The target is a GIY-YIG domain-containing protein from Hyphomonadaceae, and the sequence used here may be just one domain of it. The binder is a nanobody, numbered sequentially along its chain.

Target sequence: MRDAGPAIWIYMLRCSNGAYYTGTYRGADVTVRVYEHNTRKFADSYTGRYLPVELAWCAASESIIDAVAFERQIKGWSRAKKDALIRGDYDALPALSRNRQQRNTSS

Starting nanobody: QVQLQESGGGLVQPGGSLRLSCAASGSDFSLYNMGWYRQPPGKQREWVATILSAGITRYADSVKGRFAISRDNAKNTVYLQMNDLKPEDTAVYYCNANRLLTVSWGQGTQVTVSS

A model of the two together, with the target as the first chain:
């Protein structure tokens, strides 16, 4: 018998108006959460105004702490950084994410 | 951290098929989102296909319907089946692996589509 706990998912949806929505989901299959959005389980959320939504990006984590931290980070990203993440342009992300703290840690 | 090695590239005539493989070493392969990218001669590297750790696949419009990405977590391997190849598919093909912000790239394999 194989019983693994549900995965922790970070996900990004593309709404019908083109906006991105980020969230987390605990479960084996993150597409269940996409279905829940599209069947108006969250009708009062931002996504409820701009259905249908589609899964633009996702990642699994074994750590709820890491998942919540990462979801907060990407939620605050510019459109350009979110677009780079979605298309897998990872080379662009460090430059787009560089901040004063990273510049000041030169040793 | 994961190390990646591509194989399966070669010379093929237009309309032909190739299957690329990308073998991963290291831990936690099933947690990685895997992708294929290509760099045509004289051009920037461009995204081709992604298979998320959830198993969901995505494709660039230029390859949709002709290419299929798949993964075998038991073998730590991702594949790119390329059908109906065209001269514009000529490129060095790279595999990558992403886990949150950790990204690894392979060294690339050449695919040449020419008559």

The site on the target combines a strand running through Leu55 and Cys58, helical residues including Phe70, Arg87, Tyr90 and Asp91, and nearby loops. The nanobody's CDR1 and CDR2 meet the strand, its framework lies against Arg87, Gly88 and Asp91, and its CDR3 reaches Phe70 and Tyr90. Every structure and every effect on binding described here is predicted by computation, and none is measured. Each candidate is built on the baseline, the best design so far, and compared with it.

## Candidate 1: position 100

With arginine in place of the nanobody's Leu100, in CDR3, predicted affinity is essentially unchanged. Leucine packs against the target's Phe70, whereas arginine lies along Ala60 and Ser61 and forms a salt bridge with Glu62. The new charge pair may simply offset the lost hydrophobic contact. The baseline keeps leucine.

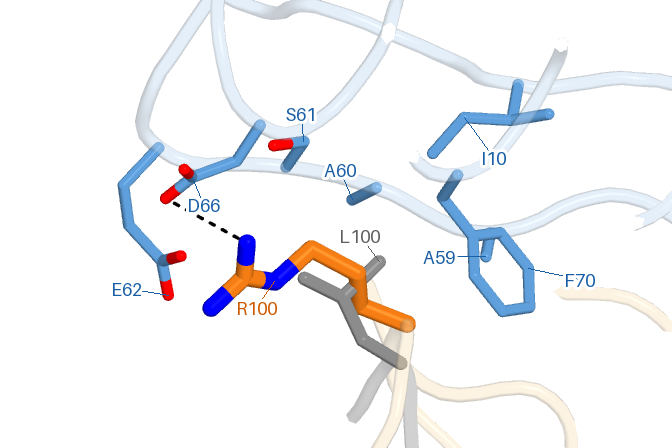
Arginine in place of Leu100, with the old side chain gray, the new one orange, and target residues including Ser61, Glu62 and Phe70 blue. Throughout, dashed lines are the polar contacts of just the one model drawn; the text counts only contacts that most of the models share.

## Candidate 2: position 98

Phenylalanine in place of Asn98, also in CDR3, is predicted to be beneficial. Asparagine rests only on the target's Tyr90, while the phenyl ring also reaches Trp57, Phe70, Leu85 and Leu96. These aromatic and aliphatic residues form a hydrophobic pocket, which the ring probably fills better than a small polar amide. Phe98 enters the baseline.

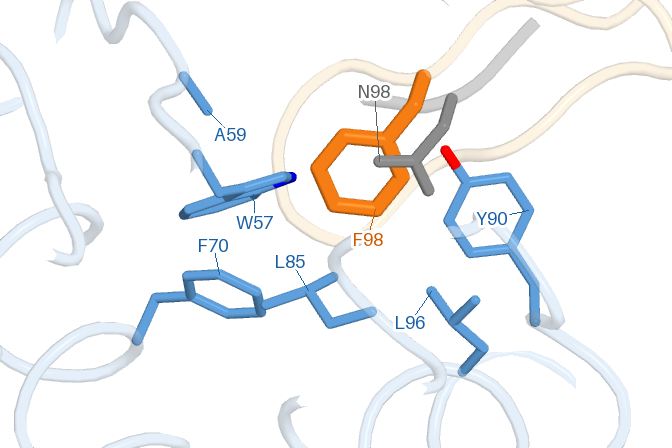
Phenylalanine in place of Asn98, with the target's Trp57, Phe70, Leu85, Tyr90 and Leu96.

## Candidate 3: position 33

Tyrosine in place of Asn33, in CDR1, has a strongly negative predicted effect. Asparagine hydrogen-bonds to the backbone of the target's Cys58. With tyrosine, the complex cannot be modelled reliably, so there are no new contacts to interpret. The ring may be too bulky this close to the strand, and Asn33 stays.

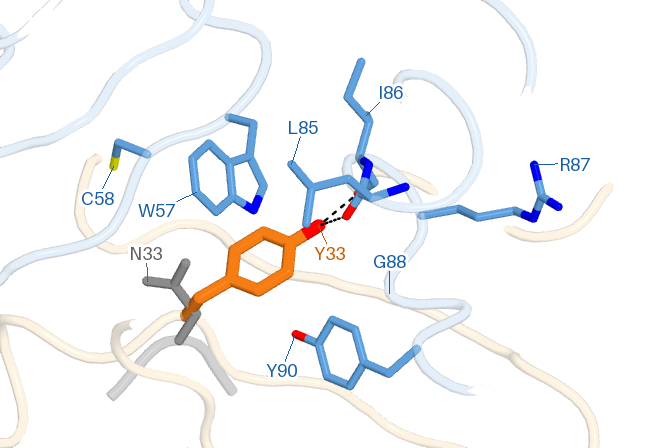
Tyrosine in place of Asn33, with the target's Trp57, Cys58 and Tyr90.

## Candidate 4: position 103

Predicted affinity rises with tyrosine in place of Val103 in CDR3. Valine touches only the target's Tyr90. Tyrosine extends over Asp91, Leu96, Ser97 and Arg98 as well and hydrogen-bonds to Asp91, while its backbone pairs with that of the target's Ser97 and Asn99.

Nearby, the nanobody's Leu101 gains a backbone hydrogen bond to Ser97 and its Trp105 settles against the target's Arg98, although its Phe98 loses touch with Phe70 and its Leu100 with Ser61. A broad ring with a polar tip appears to secure this target loop alongside CDR3. Tyr103 is carried forward.

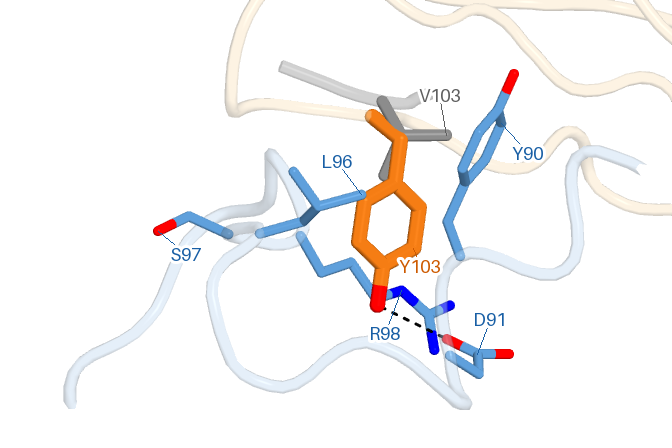
Tyrosine in place of Val103, with the target's Tyr90, Asp91, Leu96, Ser97 and Arg98.

## Candidate 5: position 101

For phenylalanine in place of Leu101 in CDR3, the predicted effect is positive. Both residues pack on the target's Phe70 and make the backbone bond to Ser97, but the ring also covers Ala69. The nanobody's Phe98 regains its contact with Phe70 too. Fuller coverage of this nonpolar helix surface is the likely benefit, and Phe101 joins the baseline.

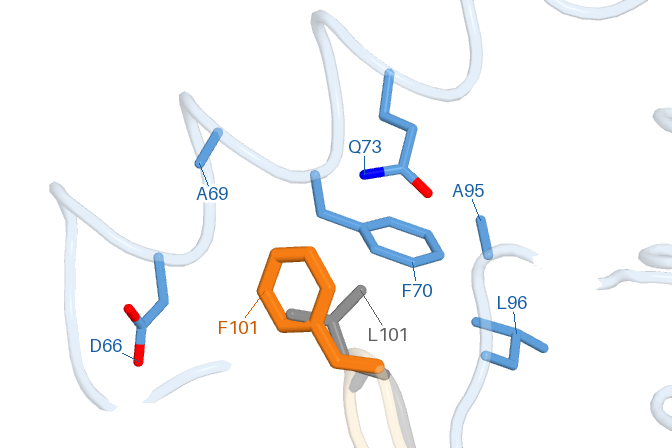
Phenylalanine in place of Leu101, with the target's Ala69, Phe70 and Gln73.

## Candidate 6: position 54

Valine in place of Ala54, in CDR2, is predicted to be deleterious. It keeps alanine's contact with the target's Trp9 and adds Cys58, but the nanobody's Leu52 loses Cys58 and its Phe98 loses Leu85. Other contacts rearrange, with the hydrogen bond to the target's Arg87 backbone passing from framework Tyr37 to Thr50. The branched side chain may gain its contact by displacing its neighbors. Alanine is retained.

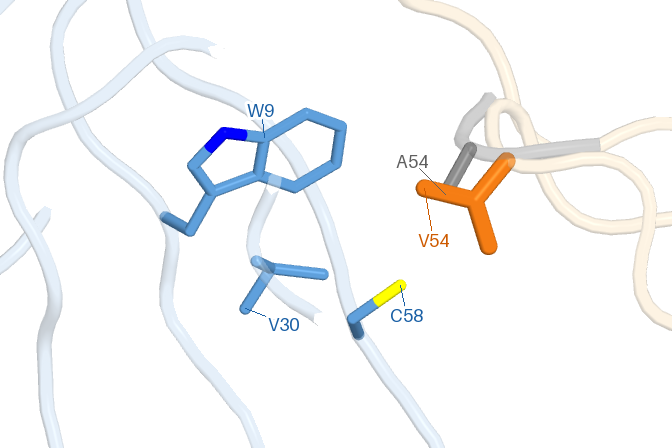
Valine in place of Ala54, with the target's Trp9, Val30 and Cys58.

## Candidate 7: position 98

With tryptophan in place of Phe98, predicted affinity falls sharply. Of the target pocket that surrounds phenylalanine, the indole touches only Tyr90, and the whole nanobody shifts. Its Phe101 loses Ala69 and the bond to Ser97, and its Arg58 approaches the like charge of the target's Arg14. The pocket seems too small for a fused ring, so the baseline keeps Phe98.

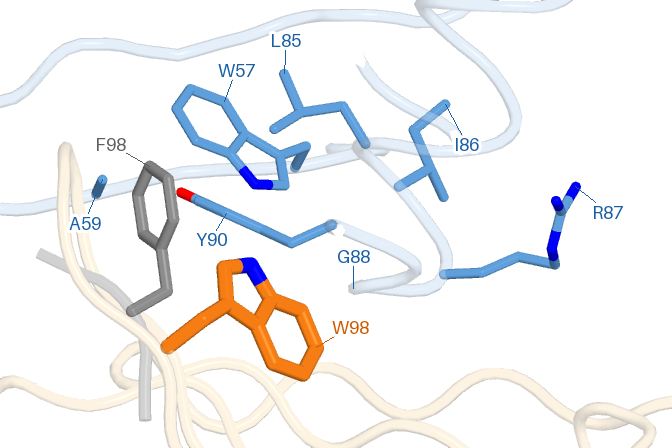
Tryptophan in place of Phe98, with the target's Trp57, Leu85 and Tyr90.

## Candidate 8: position 103

The predicted effect of arginine in place of Tyr103 is negative. Arginine packs on the target's Tyr90 and hydrogen-bonds to the backbone of Tyr90 and Pro94, but forms no salt bridge with the nearby Asp91. Tyrosine's contacts with Asp91 and the Leu96 to Asn99 loop disappear, as does the bond from the nanobody's Phe101 to Ser97. A flexible chain apparently supports this loop less well than a flat ring. Tyrosine remains.

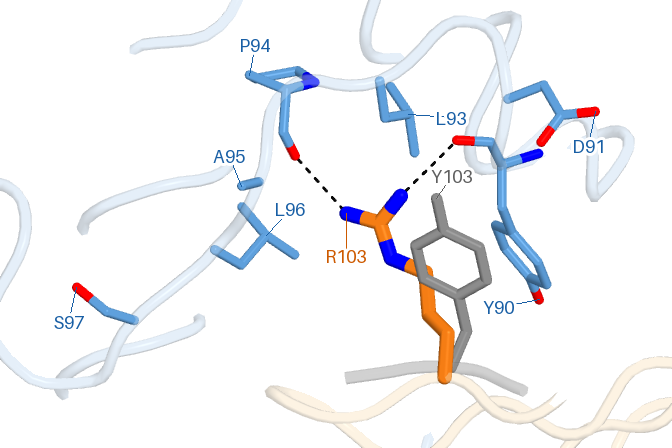
Arginine in place of Tyr103, with the target's Tyr90, Asp91, Pro94 and Ser97.

## Candidate 9: positions 58, 98 and 103

This candidate has phenylalanine in place of Arg58 in CDR2, glutamine in place of Phe98 and valine in place of Tyr103. Together they are predicted to be strongly deleterious. Arginine's hydrogen bond to the target's Leu55 backbone gives way to a glancing contact with Ala56. Glutamine keeps only Tyr90 of the pocket, and valine touches Tyr90 and Leu96 without tyrosine's hydrogen bonds. Each loss could contribute, but their shares cannot be separated. None of the replacements is kept.

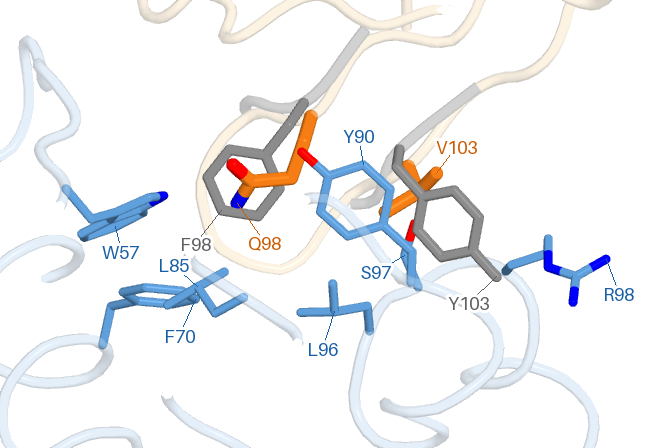
Valine in place of Tyr103 and glutamine in place of Phe98, with the target's Trp57, Phe70, Tyr90 and Leu96.

## Candidate 10: position 102

Tyrosine in place of Thr102, in CDR3, lowers predicted affinity. Threonine only brushes the target's Ser97 and Asn99, and tyrosine finds no stable partner. The neighboring Tyr103 loses its packing and backbone bond with Ser97, while the nanobody's Arg58 loses its bond to Leu55 and nears the target's Arg14. The added bulk may disturb CDR3 without offering anything in return. Threonine stays.

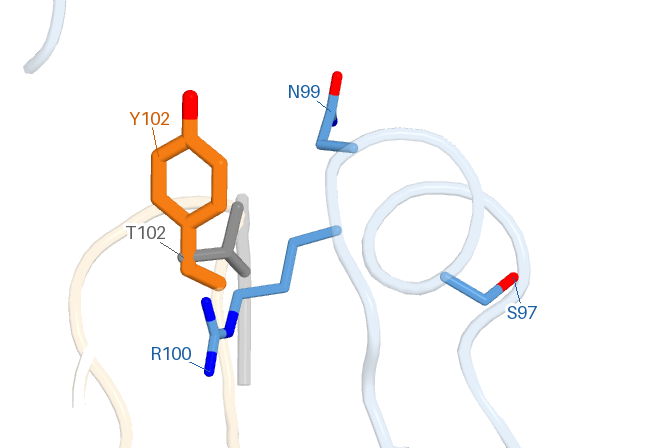
Tyrosine in place of Thr102, with the target's Ser97, Asn99 and Arg100.

## Candidate 11: position 103

Threonine in place of Tyr103 is predicted to be deleterious. It retains only the contact with the target's Tyr90. The nanobody's Phe101 now packs on the target's Ser97 and Arg98 but loses its backbone bond there, and its Ser104 loses a hydrogen bond to Asn99. A hydroxyl group seems insufficient without the ring that carries it out to Asp91. The baseline is unchanged.

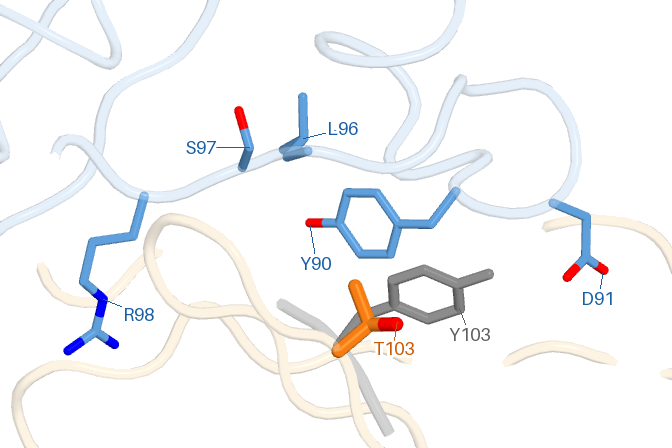
Threonine in place of Tyr103, with the target's Tyr90, Asp91 and Ser97.

## Candidate 12: position 33

Leucine in place of Asn33 brings a large fall in predicted affinity. Although similar in size to asparagine, its side chain cannot hydrogen-bond to the target's Cys58 backbone, and it merely grazes Trp57, Cys58 and Tyr90. The framework's Tyr37 and Trp105 also lose their hydrogen bonds to Arg87 and Asp91, respectively. This suggests that polarity matters here as well as size. Asparagine is kept.

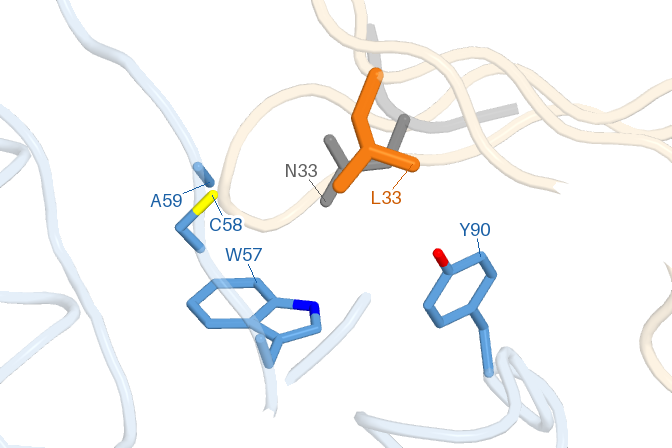
Leucine in place of Asn33, with the target's Trp57, Cys58 and Tyr90.

## Candidate 13: position 33

With threonine in place of Asn33, the predicted effect is negative, though less so than with leucine. Threonine makes only faint contact with the target's Cys58 and Tyr90, and the bond from the nanobody's Tyr37 to Arg87 is again lost. It is polar, but perhaps too short to reproduce asparagine's hydrogen bond to the strand. It is not adopted.

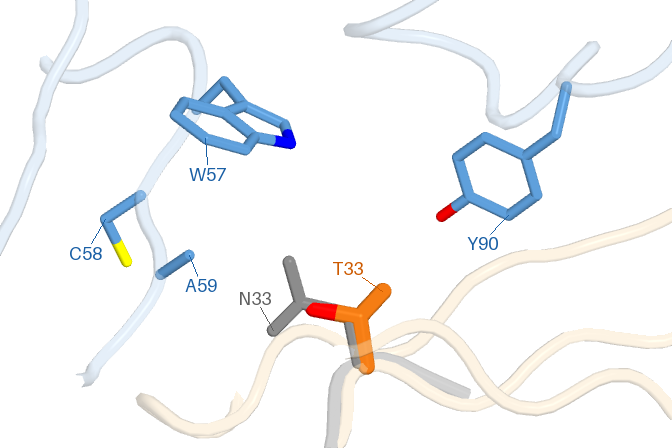
Threonine in place of Asn33, with the target's Cys58, Ala59 and Tyr90.

## Candidate 14: position 33

Methionine in place of Asn33 is predicted to be strongly deleterious. It skims the target's Trp57, Cys58 and Tyr90 without bonding to the strand. The nanobody's Tyr37 loses its bond to Arg87, and its Tyr103 loosens from the target's Ser97 and Arg98. Flexibility apparently cannot make up for the missing amide, and Asn33 remains in the baseline.

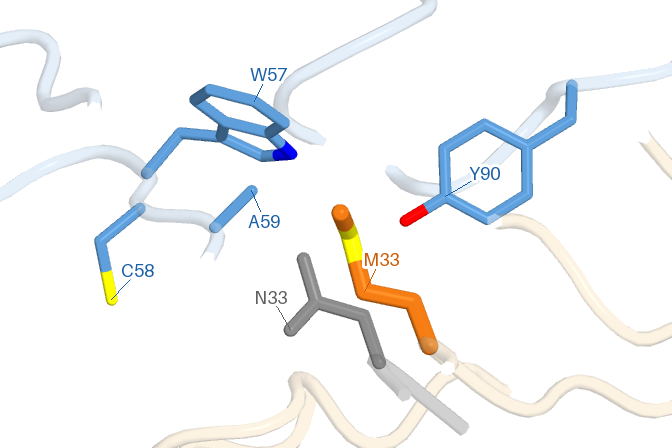
Methionine in place of Asn33, with the target's Trp57, Cys58 and Tyr90.

## Candidate 15: positions 33, 98 and 104

Leucine in place of Asn33, asparagine in place of Phe98 and glutamine in place of Ser104 in CDR3 together make predicted affinity fall steeply. No dependable model of the complex emerges. In the baseline, these positions respectively bond to the target's Cys58, fill its hydrophobic pocket and bond to its Asn99. Earlier candidates suggest that the first two replacements are costly, but the effect of Gln104 is unknown. All three are discarded.

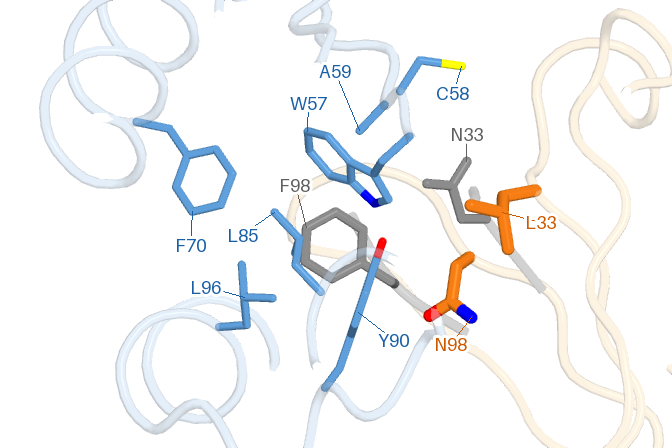
Asparagine in place of Phe98 and leucine in place of Asn33, with the target's Trp57, Cys58, Phe70 and Tyr90.

## Candidate 16: positions 28, 98 and 99

Arginine in place of Asp28 in CDR1, histidine in place of Phe98 and tyrosine in place of Arg99 in CDR3 are jointly predicted to be beneficial. Asp28 sits near the like charge of the target's Glu62, whereas arginine packs against that residue and forms a salt bridge. Tyr99 gives up the bridge that Arg99 made to Glu62, instead bonding to its backbone and packing on Ser61. Histidine keeps Phe70 and Tyr90 but loses the rest of the pocket.

The nanobody's Leu31 also gains contact with Ala60 and its Phe101 with Gln73, while its Leu100 trades Ile10 for Ser61. Better complementarity around Glu62 may outweigh the reduced pocket packing, but no single replacement can be credited. All three are carried forward.

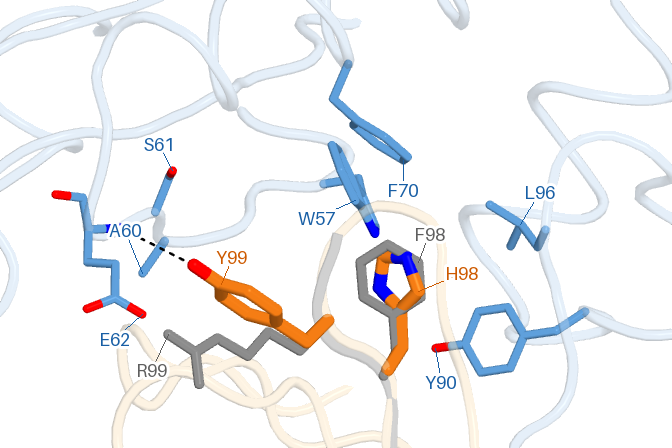
Histidine in place of Phe98 and tyrosine in place of Arg99, with the target's Ser61, Glu62, Phe70 and Tyr90.

## The resulting design

Candidate 16 is the best design overall. It differs from the starting nanobody by Arg28, His98, Tyr99, Phe101 and Tyr103, its interface is modelled with confidence, and its predicted binding is much stronger.

Final nanobody: QVQLQESGGGLVQPGGSLRLSCAASGSRFSLYNMGWYRQPPGKQREWVATILSAGITRYADSVKGRFAISRDNAKNTVYLQMNDLKPEDTAVYYCNAHYLFTYSWGQGTQVTVSS

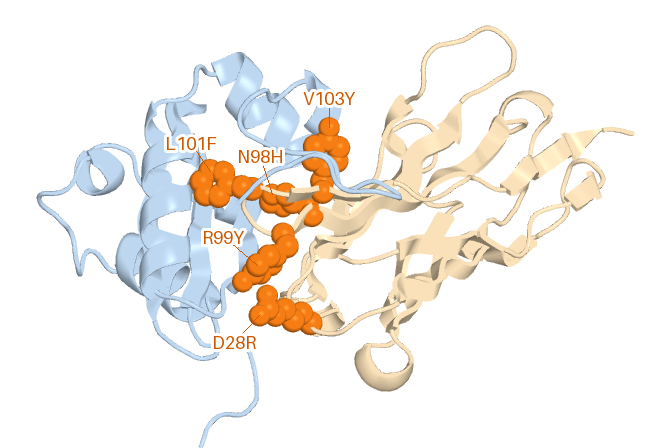
The whole final complex, with the target pale blue, the nanobody pale orange and the side chains that differ from the start as orange spheres.

## What the target asks of a binder

The predictions favor a CDR3 with aromatic side chains matched to the space available. Nanobody position 98 suits a single ring against the target's Phe70 and Tyr90: phenylalanine helps on its own, and histidine is accommodated in combination. Position 101 favors phenylalanine over the target's Ala69 and Phe70. Position 103 favors tyrosine, which reaches Asp91 and accompanies backbone pairing with the Ser97 loop.

Polar contacts complete the modelled interface. The nanobody's Asn33, bonded to the target's Cys58 backbone, outperforms every alternative tried. Its Arg58 holds the same strand at Leu55, and framework residues Tyr37, Arg45, Trp47 and Trp105 engage the target around Arg87, Gly88 and Asp91. Arg28 and Tyr99 complement the target's Glu62, although their support comes only from a combined change.

The predictions argue against replacing the nanobody's Asn33, especially with a large or nonpolar residue, and against tryptophan at 98, arginine or a short side chain at 103, and added bulk at 54 or 102.